# Mutations in an antibody Fv against an M67 family peptidase

A phenylalanine, set beside a valine and a leucine on one face of a helix, marked the site addressed on an M67 family peptidase from Chloroflexota. Charged residues and loops bordered this hydrophobic patch. All structures and binding effects described here were computed, and none was measured.

Target sequence: MRCLGCSDLDAMSVVFRLRKKHWQQMRADAAHKAPEEACGLVAGLEGTSTKVYAVENSLHSPVKFRMDAQQQVDAFLKIEKKGWELAAIYHSHPNGPETPSITDIAEAAYPDVIHLIWSGLNGEWQCRGFIIRQGAFVEIGLEVLDQE

Starting Fv: VH: QVQLVQSGGEVKKPGASVKVSCKASGYSFTIYGMSWVRQAPGQGLEWMGWIRTVNGKTNYEQKFQGRVTMTTDTSTGTAYMELRSLTSDDTAVYYCARVIPPYIDIPSQALIAVWGQGTTVTVSS VL: DIQLTQSPDSLAVSLGERATINCKSSQSLLLSNTKYTPLAWYQQKPGQPPKLLIYWASTRYSGVPDRFSGSGSGTDFTLTISSLQAEDVAVYYCQQSYSGPVTFGGGTKVDIK

A model of the two together, with the target as the first chain:
């Protein structure tokens, strides 16, 4: 693919496709773990999710997350064995904000991976996707595929 | 297919420097780290250091601090290790090895499974 | 830094017999709030890079034959080859990534008797 005029418009045109079952799985995980932050990894292929790996938040905290080391490494190995890619990581903000927190931005280590933020304000769970780079973030589009 | 391909062997004089390259393919370069390990003839494995490819942060073994520089080029997916002020004790095979870190900025408890083929560096007077 | 001491330095084992390699850590590798132990075992044949056999003390890496097993916790670890095959002639290294710099054991050479 040739990149002509690479700009903020190219980043804003990025859409990650989530199969409905994967979206529901993450939502259920976030709701179940509340008020603690939930977290996990999303495998994908060609811009579409293939599997969700919910992992333990070893901090057991409502405002920070740290993926359990063993589960994170196991997920990386499983994704690679399947020929999939790490498409996204997710975590939840049970009490907001709906966007990456200051901590999320400061600790981001995956600039090429989509960050999915689940927010549970007023008992209603919503998911938004971001790319986090250089101390900032840009929102990307999410498409939930109705086909199961 | 995950693969690390290193540059060819080199012969150097004492006092010179060597820069070994490690070309990564088959995975997203910035998700993982890169470690460098050397092995002198007939000897065991000696860890030299680690670089986090996303931000260039390094952690060098104390023995090499001040003589080694590890860098990356994310546009080509290549890691580099430069060792300066070479002596005959630096004659070894140098390996790059991919690191799966369990935490975002903490390299401890990492898994090292994928290795390059090795680069022989010979230092002779 | 954590030192790993392997024993023996070398051993010769008849085909089909058990080979046992020990690795002792200068400090415990057990984390107080988890049960995993970041101790790995590698096999290295002449002219080849190391190959991962076992990680987290006892988990066999993908594609590694069942005859290889790891055990131990705390400071004392063992790699066992239950029935030595000709292709198992190699040097074996333990490795920790618990904290600080990564360190390797000194190696154990396994030969056929």
């Amino acid at each position: 693919m040739r990149c002509l005029g690479c700009s903020d418009l190219d980043a804003m045109s990025v859409v990650f496709r989530l199969r409905k079952k994967h979206w529901q799985q993450m939502r259920a995980d976030a709701a179940h773990k509340a008020p603690e932050e939930a977290c996990g990894l999303v495998a994908g292929l060609e811009g579409t999710s293939t599997k969700v790996y919910a992992v333990e938040n070893s901090l057991h905290s409502p405002v920070k997350f740290r993926m359990d080391a063993q589960q994170q490494v196991d997920a990386f190995l499983k994704i690679e064995k399947k020929g999939w890619e790490l498409a996204a990581i997710y975590h939840s903000h049970p009490n907001g904000p709906e966007t990456p927190s200051i901590t999320d931005i400061a600790e981001a280590a995956y600039p090429d991976v989509i960050h999915l933020i689940w927010s549970g304000l007023n008992g209603e769970w919503q998911c938004r996707g971001f790319i986090i780079r250089q101390g900032a973030f840009v929102e990307i589009g999410l498409e939930v595929l109705d086909q199961e | 297919q995950v693969q690390l391909v290193q540059s060819g062997g080199e012969v150097k004089k004492p006092g010179a420097s060597v820069k070994v390259s490690c070309k990564a393919s088959g995975y997203s370069f910035t998700i993982y780290g890169m470690s460098w390990v050397r092995q002198a003839p007939g000897q065991g494995l000696e860890w030299m250091g680690w670089i986090r490819t996303v931000n260039g942060k390094t952690n060098y073994e104390q023995k090499f601090q001040g003589r080694v520089t590890m860098t990356t080029d994310t546009s080509t997916g290549t890691a580099y290790m430069e060792l300066r002020s070479l002596t005959s004790d630096d004659t070894a095979v140098y390996y790059c090895a991919r690191v799966i870190p369990p935490y975002i900025d903490i390299p401890s408890q990492a898994l090292i499974a994928v290795w390059g083929q090795g680069t022989t560096v010979t230092v002779s007077s | 830094d954590i030192q790993l001491t392997q024993s023996p330095d070398s051993l010769a084992v008849s085909l089909g017999e058990r080979a046992t390699i020990n690795c002792k850590s200068s400090q415990s590798l057990l984390l107080s709030n988890t049960k995993y132990t970041p101790l790995a075992w590698y096999q290295q044949k002449p002219g080849q890079p190391p190959k991962l056999l076992i990680y987290w003390a006892s988990t066999r890496y993908s594609g590694v034959p069942d005859r290889f097993s790891g055990s131990g916790s705390g400071t004392d670890f063992t790699l066992t080859i239950s029935s030595l095959q000709a292709e198992d002639v190699a040097v074996y290294y333990c490795q920790q990534s618990y904290s600080g710099p990564v360190t390797f054991g000194g190696g154990t050479k396994v030969d056929i008797k």

Binder residues are labelled HC (heavy chain) or LC (light chain) and numbered sequentially along each chain; unlabelled residues belong to the target. Initially, HC I100 lay against V73, F76 and L77, HC R98 paired with E80, and LC W56 covered Q70, V73 and D74. Each trial was compared with the baseline, the best design up to that point.

## Trial 1: LC Y36F + Y55R

LC Y36F + Y55R weakened the modelled interaction. LC F36 retained the tyrosine's contact with Q70, while framework residue LC 55 exchanged packing against L77 for a salt bridge to D74. An exposed ion pair may have been poor compensation for uncovering the leucine.

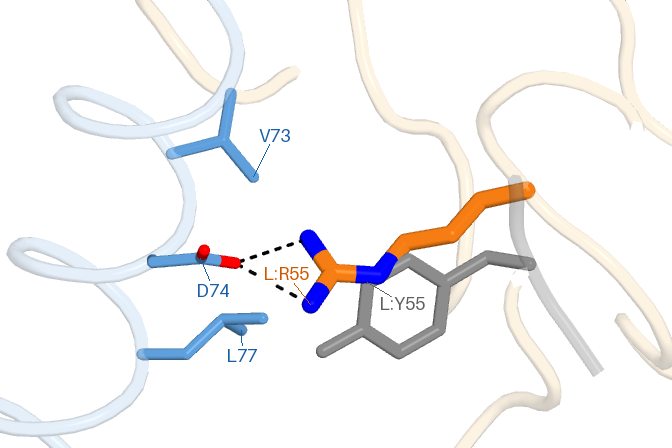
LC Y55R is shown near V73, D74 and L77, with the old side chain gray, the new one orange and target residues blue. In every panel, a dashed line is a polar contact in that particular model; the text follows the consensus of the predictions, so the two can differ.

## Trial 2: HC I106Y + LC Y36K

With HC I106Y + LC Y36K, the modelled interaction grew stronger, and both were retained. In CDR-L1, LC K36 still lay against Q70 and added a hydrogen bond involving the backbone. HC Q109 also bonded to Q70, and HC P102 reached Y110. HC 106 made no persistent contact before or after, so any contribution from it was probably indirect.

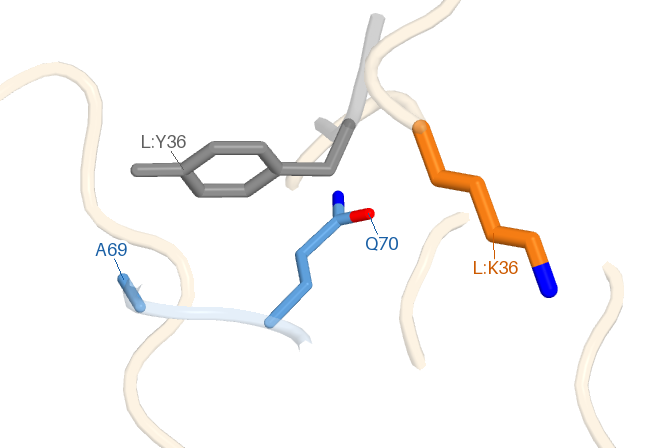
LC Y36K is shown with A69 and Q70.

## Trial 3: HC I31R + LC K35P

HC I31R + LC K35P gave a weaker modelled interaction. In CDR-H1, HC R31 kept contact with L86 and added hydrogen bonds to the backbone of L86 and D112. LC P35, however, lost the lysine's salt bridges to E56 and D68. That loss may have outweighed the gains, which included pairing of LC K36 with D74.

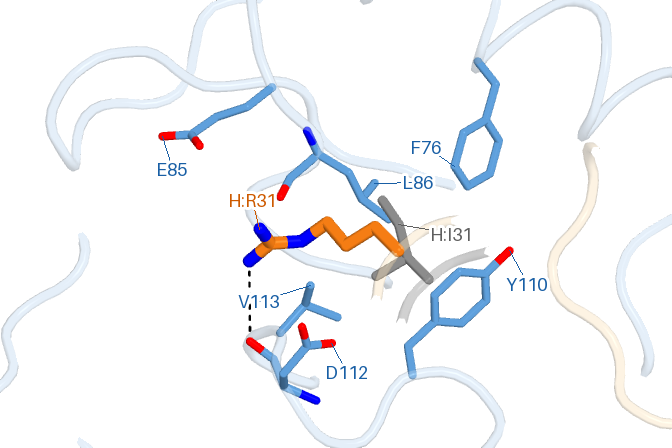
HC I31R is shown among F76, L86, Y110, D112 and V113.

## Trial 4: HC Q109G + LC N33D

The modelled interaction weakened after HC Q109G + LC N33D. Glycine removed the CDR-H3 side chain that had touched A69 and hydrogen-bonded to Q70. LC 33, previously clear of the target, grazed S58 and R66. The Fv moved, breaking the salt bridge between LC K35 and D68; either mutation could have been responsible.

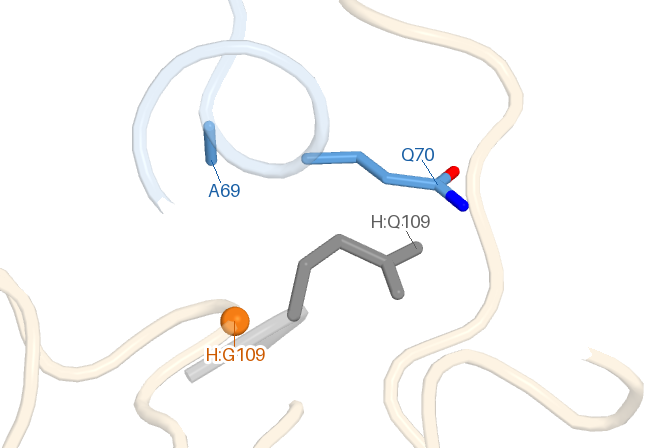
HC Q109G is shown beside A69 and Q70.

## Trial 5: HC I31V + Y32R + Q109W

HC I31V + Y32R + Q109W made the modelled interaction much weaker. The Fv could not be placed reliably, so new contacts were unknown. The replaced residues had engaged L86 (HC I31), F76 and E80 (HC Y32), and A69 and Q70 (HC Q109). Losing an aromatic neighbour of F76 and crowding Q70 were both plausible costs.

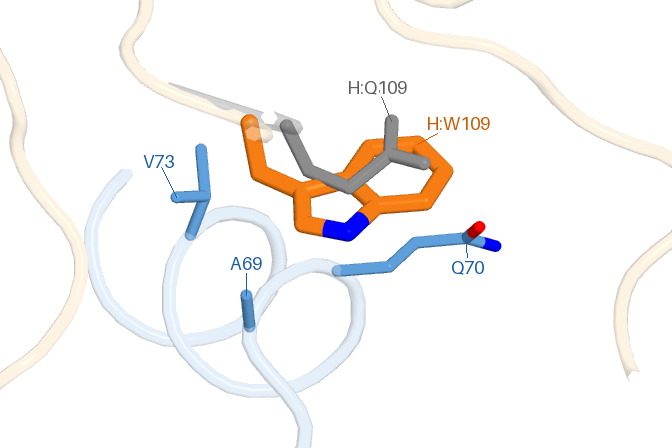
HC Q109W is shown with A69, Q70 and V73.

## Trial 6: HC I31N + R98S + LC Y61N

A far weaker modelled interaction followed HC I31N + R98S + LC Y61N, again without a dependable placement. HC I31 had contacted L86, and LC Y61 had brushed L77. Serine could not reproduce the salt bridge from HC R98 to E80, a plausible but unisolated cause.

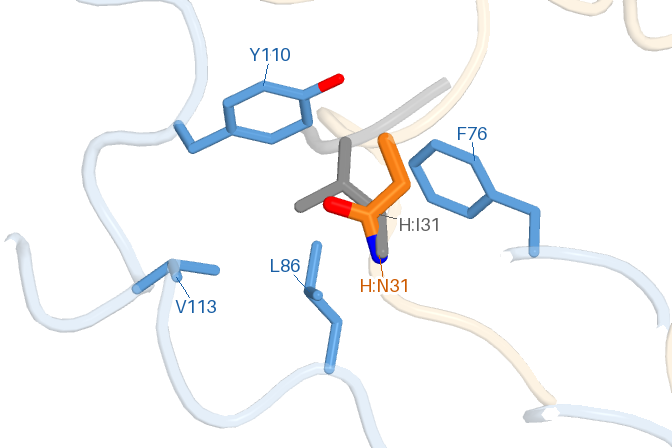
HC I31N is shown near F76, L86, Y110 and V113, with the variant superposed on the earlier pose.

## Trial 7: HC R52Y + I104S

HC R52Y + I104S strengthened the modelled interaction and entered the baseline. In CDR-H2, the arginine had only skimmed A109, whereas HC Y52 rested against it and hydrogen-bonded to its backbone. A ring bearing a hydroxyl seemed suited to this small residue and its accessible main chain. HC 104 stayed off the target, while LC Y55 regained contact with L77.

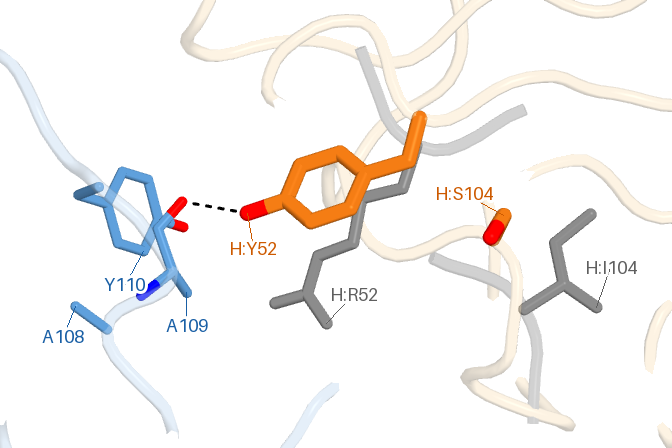
HC R52Y + I104S is shown with A108, A109 and Y110.

## Trial 8: HC D105P + LC N33D

HC D105P + LC N33D sharply weakened the modelled interaction. Neither position had held the target, and afterwards only LC D33 brushed S58. Nevertheless, the Fv repositioned: HC Y103 met F65, I89 and A108, while LC W56 left V73 and D74. The new packing apparently did not replace the hold on the helix.

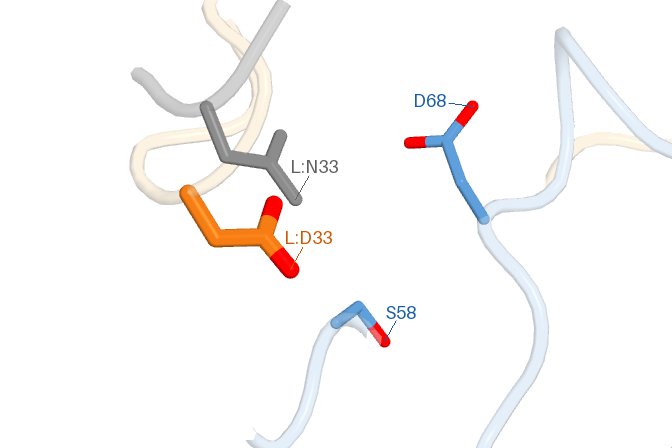
LC N33D is shown near S58 and D68.

## Trial 9: HC Y52R + LC N33D + T37N

The modelled interaction was much weaker with HC Y52R + LC N33D + T37N. Restoring arginine at HC 52 gave up the bond to A109, LC N37 lost a slight contact with Q70, and LC D33 grazed S58. The Fv was again displaced, with LC W56 off V73 and D74, so the reversion could not be judged alone.

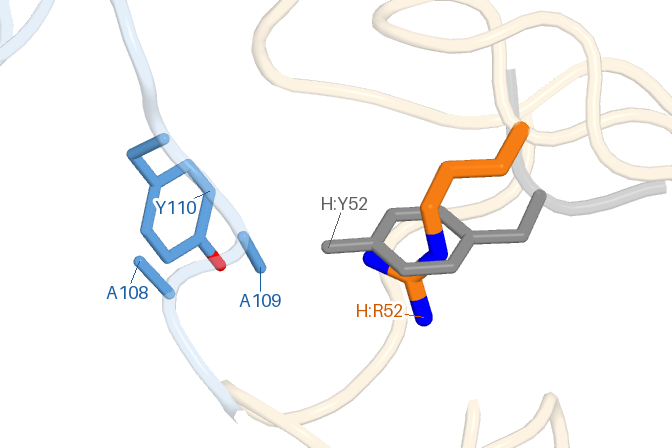
HC Y52R is shown with A108, A109 and Y110.

## Trial 10: HC V99M + D105P

HC V99M + D105P left the modelled interaction far weaker. Neither CDR-H3 position touched the target consistently before or after, so contacts offered no explanation. Proline restricts the backbone and may have disfavoured the loop's bound shape.

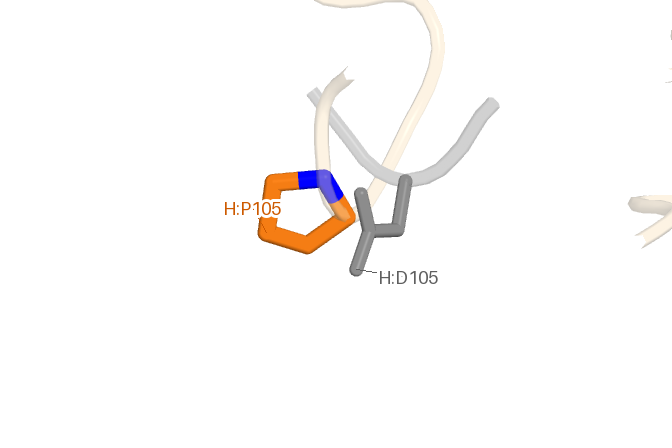
HC D105P is shown, with no target residue close enough to draw.

## Trial 11: HC I31N + D105P

Combining HC I31N + D105P greatly weakened the modelled interaction. Isoleucine's packing against F76, L86 and Y110 dwindled to glancing contacts, and HC P105 only approached R66. Every variant carrying this proline had fared much worse, which implicated it without isolating it.

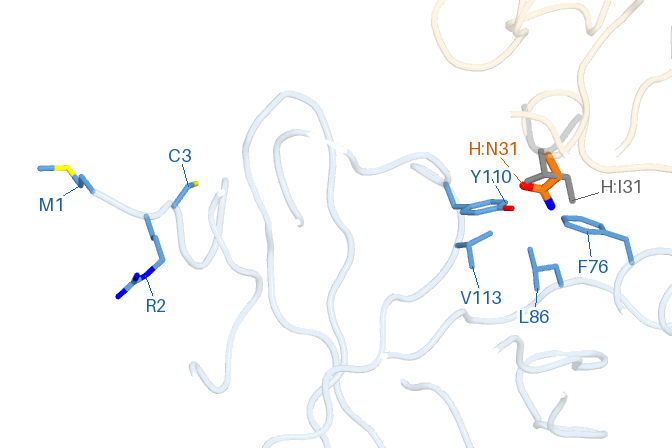
HC I31N is shown among F76, L86, Y110 and V113.

## Trial 12: HC T30V + V54I + Y106N

HC T30V + V54I + Y106N produced a much weaker modelled interaction. Valine lacked the hydroxyl with which HC T30 could bond to D112. The larger HC I54 added A109 to its contact with P111, without rescuing the design. HC 106 remained away from the target, although losing its ring might have altered CDR-H3.

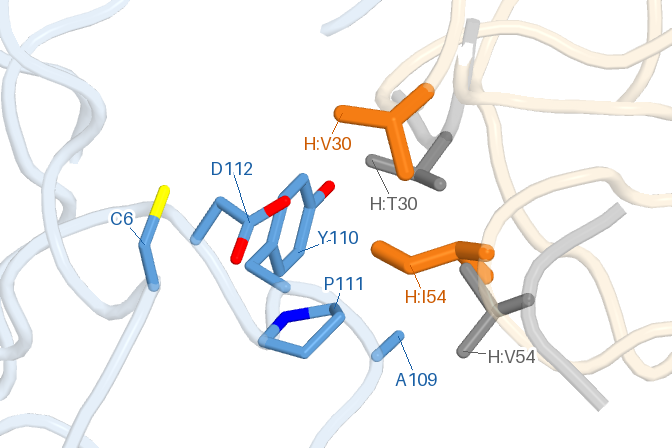
HC V54I + T30V is shown with A109, Y110, P111 and D112.

## Trial 13: LC N33D + T59S

With LC N33D + T59S, the modelled interaction weakened greatly. Both positions gained contacts, LC D33 a salt bridge to R66 and LC S59 a hydrogen bond to Q70. But the Fv moved, taking HC L111 and LC Y55 off L77 and LC W56 off V73. Displacement accompanied every LC N33D variant, suggesting that this charge favoured a poorer orientation.

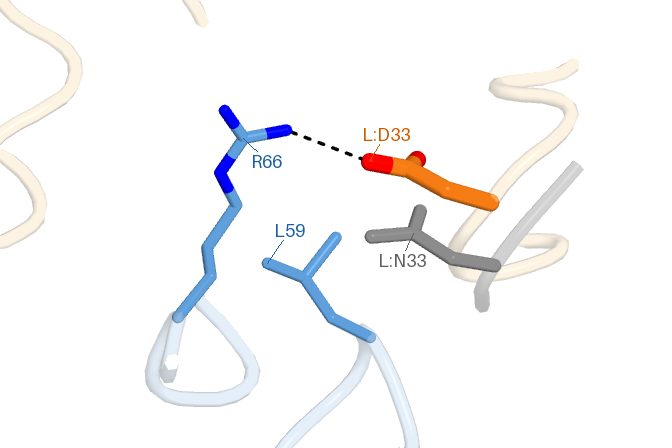
LC N33D is shown near L59 and R66, with the old binder superposed on the new pose.

## Trial 14: HC Y52N + Y106D + LC K36D

The modelled interaction became far weaker with HC Y52N + Y106D + LC K36D. HC N52 no longer reached A109, and HC 106 still made no lasting contact. LC D36 stayed against Q70 but lost the hydrogen bond and sat close to D68, where repulsion was likely. LC W56 also lost D74.

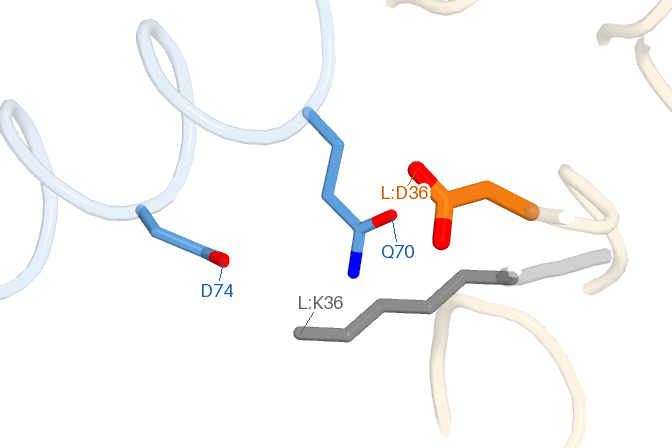
LC K36D is shown with Q70 and D74.

## Trial 15: HC I31N + V54A + A113D

HC I31N + V54A + A113D yielded a stronger modelled interaction and became the baseline. HC N31 kept Y110 but released F76 and L86, and the smaller HC A54 still touched P111. HC 113, previously out of contact, placed a negative charge near E80, and HC L111 left L77. LC W56 gained a hydrogen bond to D74, but the contacts explained the improvement poorly. HC I31N was evidently tolerated here, pointing to its partners as the likelier problem in trials 6 and 11.

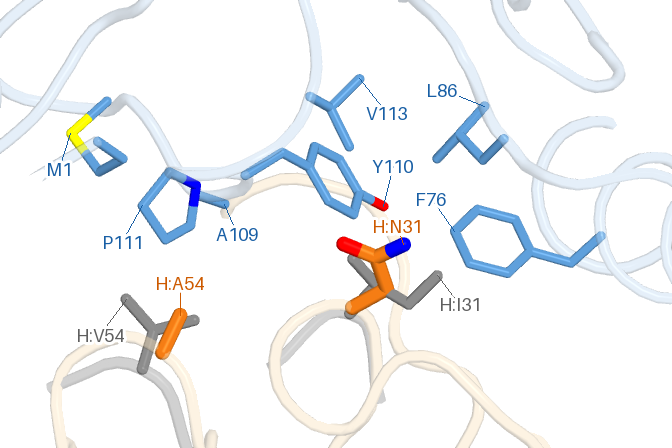
HC I31N + V54A is shown with F76, L86, Y110, P111 and V113.

## The final design

The best design carried HC I31N + R52Y + V54A + I104S + I106Y + A113D and LC Y36K. Its modelled interaction was much stronger than that of the starting Fv, and its interface was predicted with confidence.

Final Fv: VH: QVQLVQSGGEVKKPGASVKVSCKASGYSFTNYGMSWVRQAPGQGLEWMGWIYTANGKTNYEQKFQGRVTMTTDTSTGTAYMELRSLTSDDTAVYYCARVIPPYSDYPSQALIDVWGQGTTVTVSS VL: DIQLTQSPDSLAVSLGERATINCKSSQSLLLSNTKKTPLAWYQQKPGQPPKLLIYWASTRYSGVPDRFSGSGSGTDFTLTISSLQAEDVAVYYCQQSYSGPVTFGGGTKVDIK

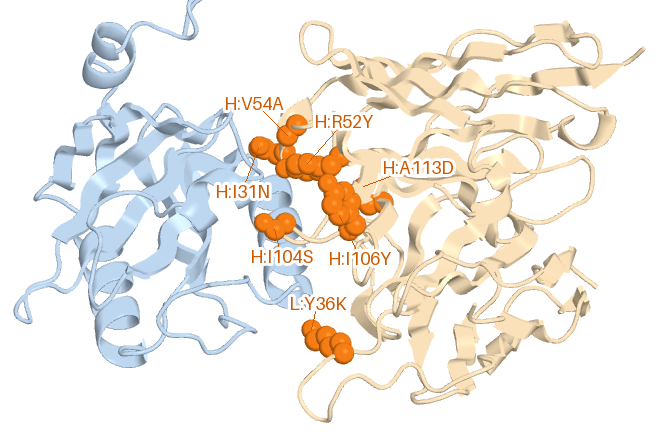
The final complex is shown with the target pale blue, the binder pale orange and mutated side chains as orange spheres.

## What the predictions favoured

The predictions favoured hydrophobic and aromatic cover for V73, F76 and L77, supplied by HC Y32, HC I100, HC L111, LC Y55 and LC W56. Around this patch, they favoured complementary charges: HC R98 for E80, LC K35 for D68 and HC D105 for R66. Q70 was matched by the hydrogen-bonding partners HC Q109 and LC K36. The loop from A109 to D112 suited a tyrosine at HC 52 and a hydroxyl at HC 30, while small residues sufficed at HC 31 and HC 54.

Variants with aspartate at LC 33 or LC 36, proline at HC 105 or LC 35, or replacements of HC Q109 or HC Y106 were disfavoured, although no mutation was tested alone. New polar contacts did not improve predicted binding when they came at the expense of packing against the helix.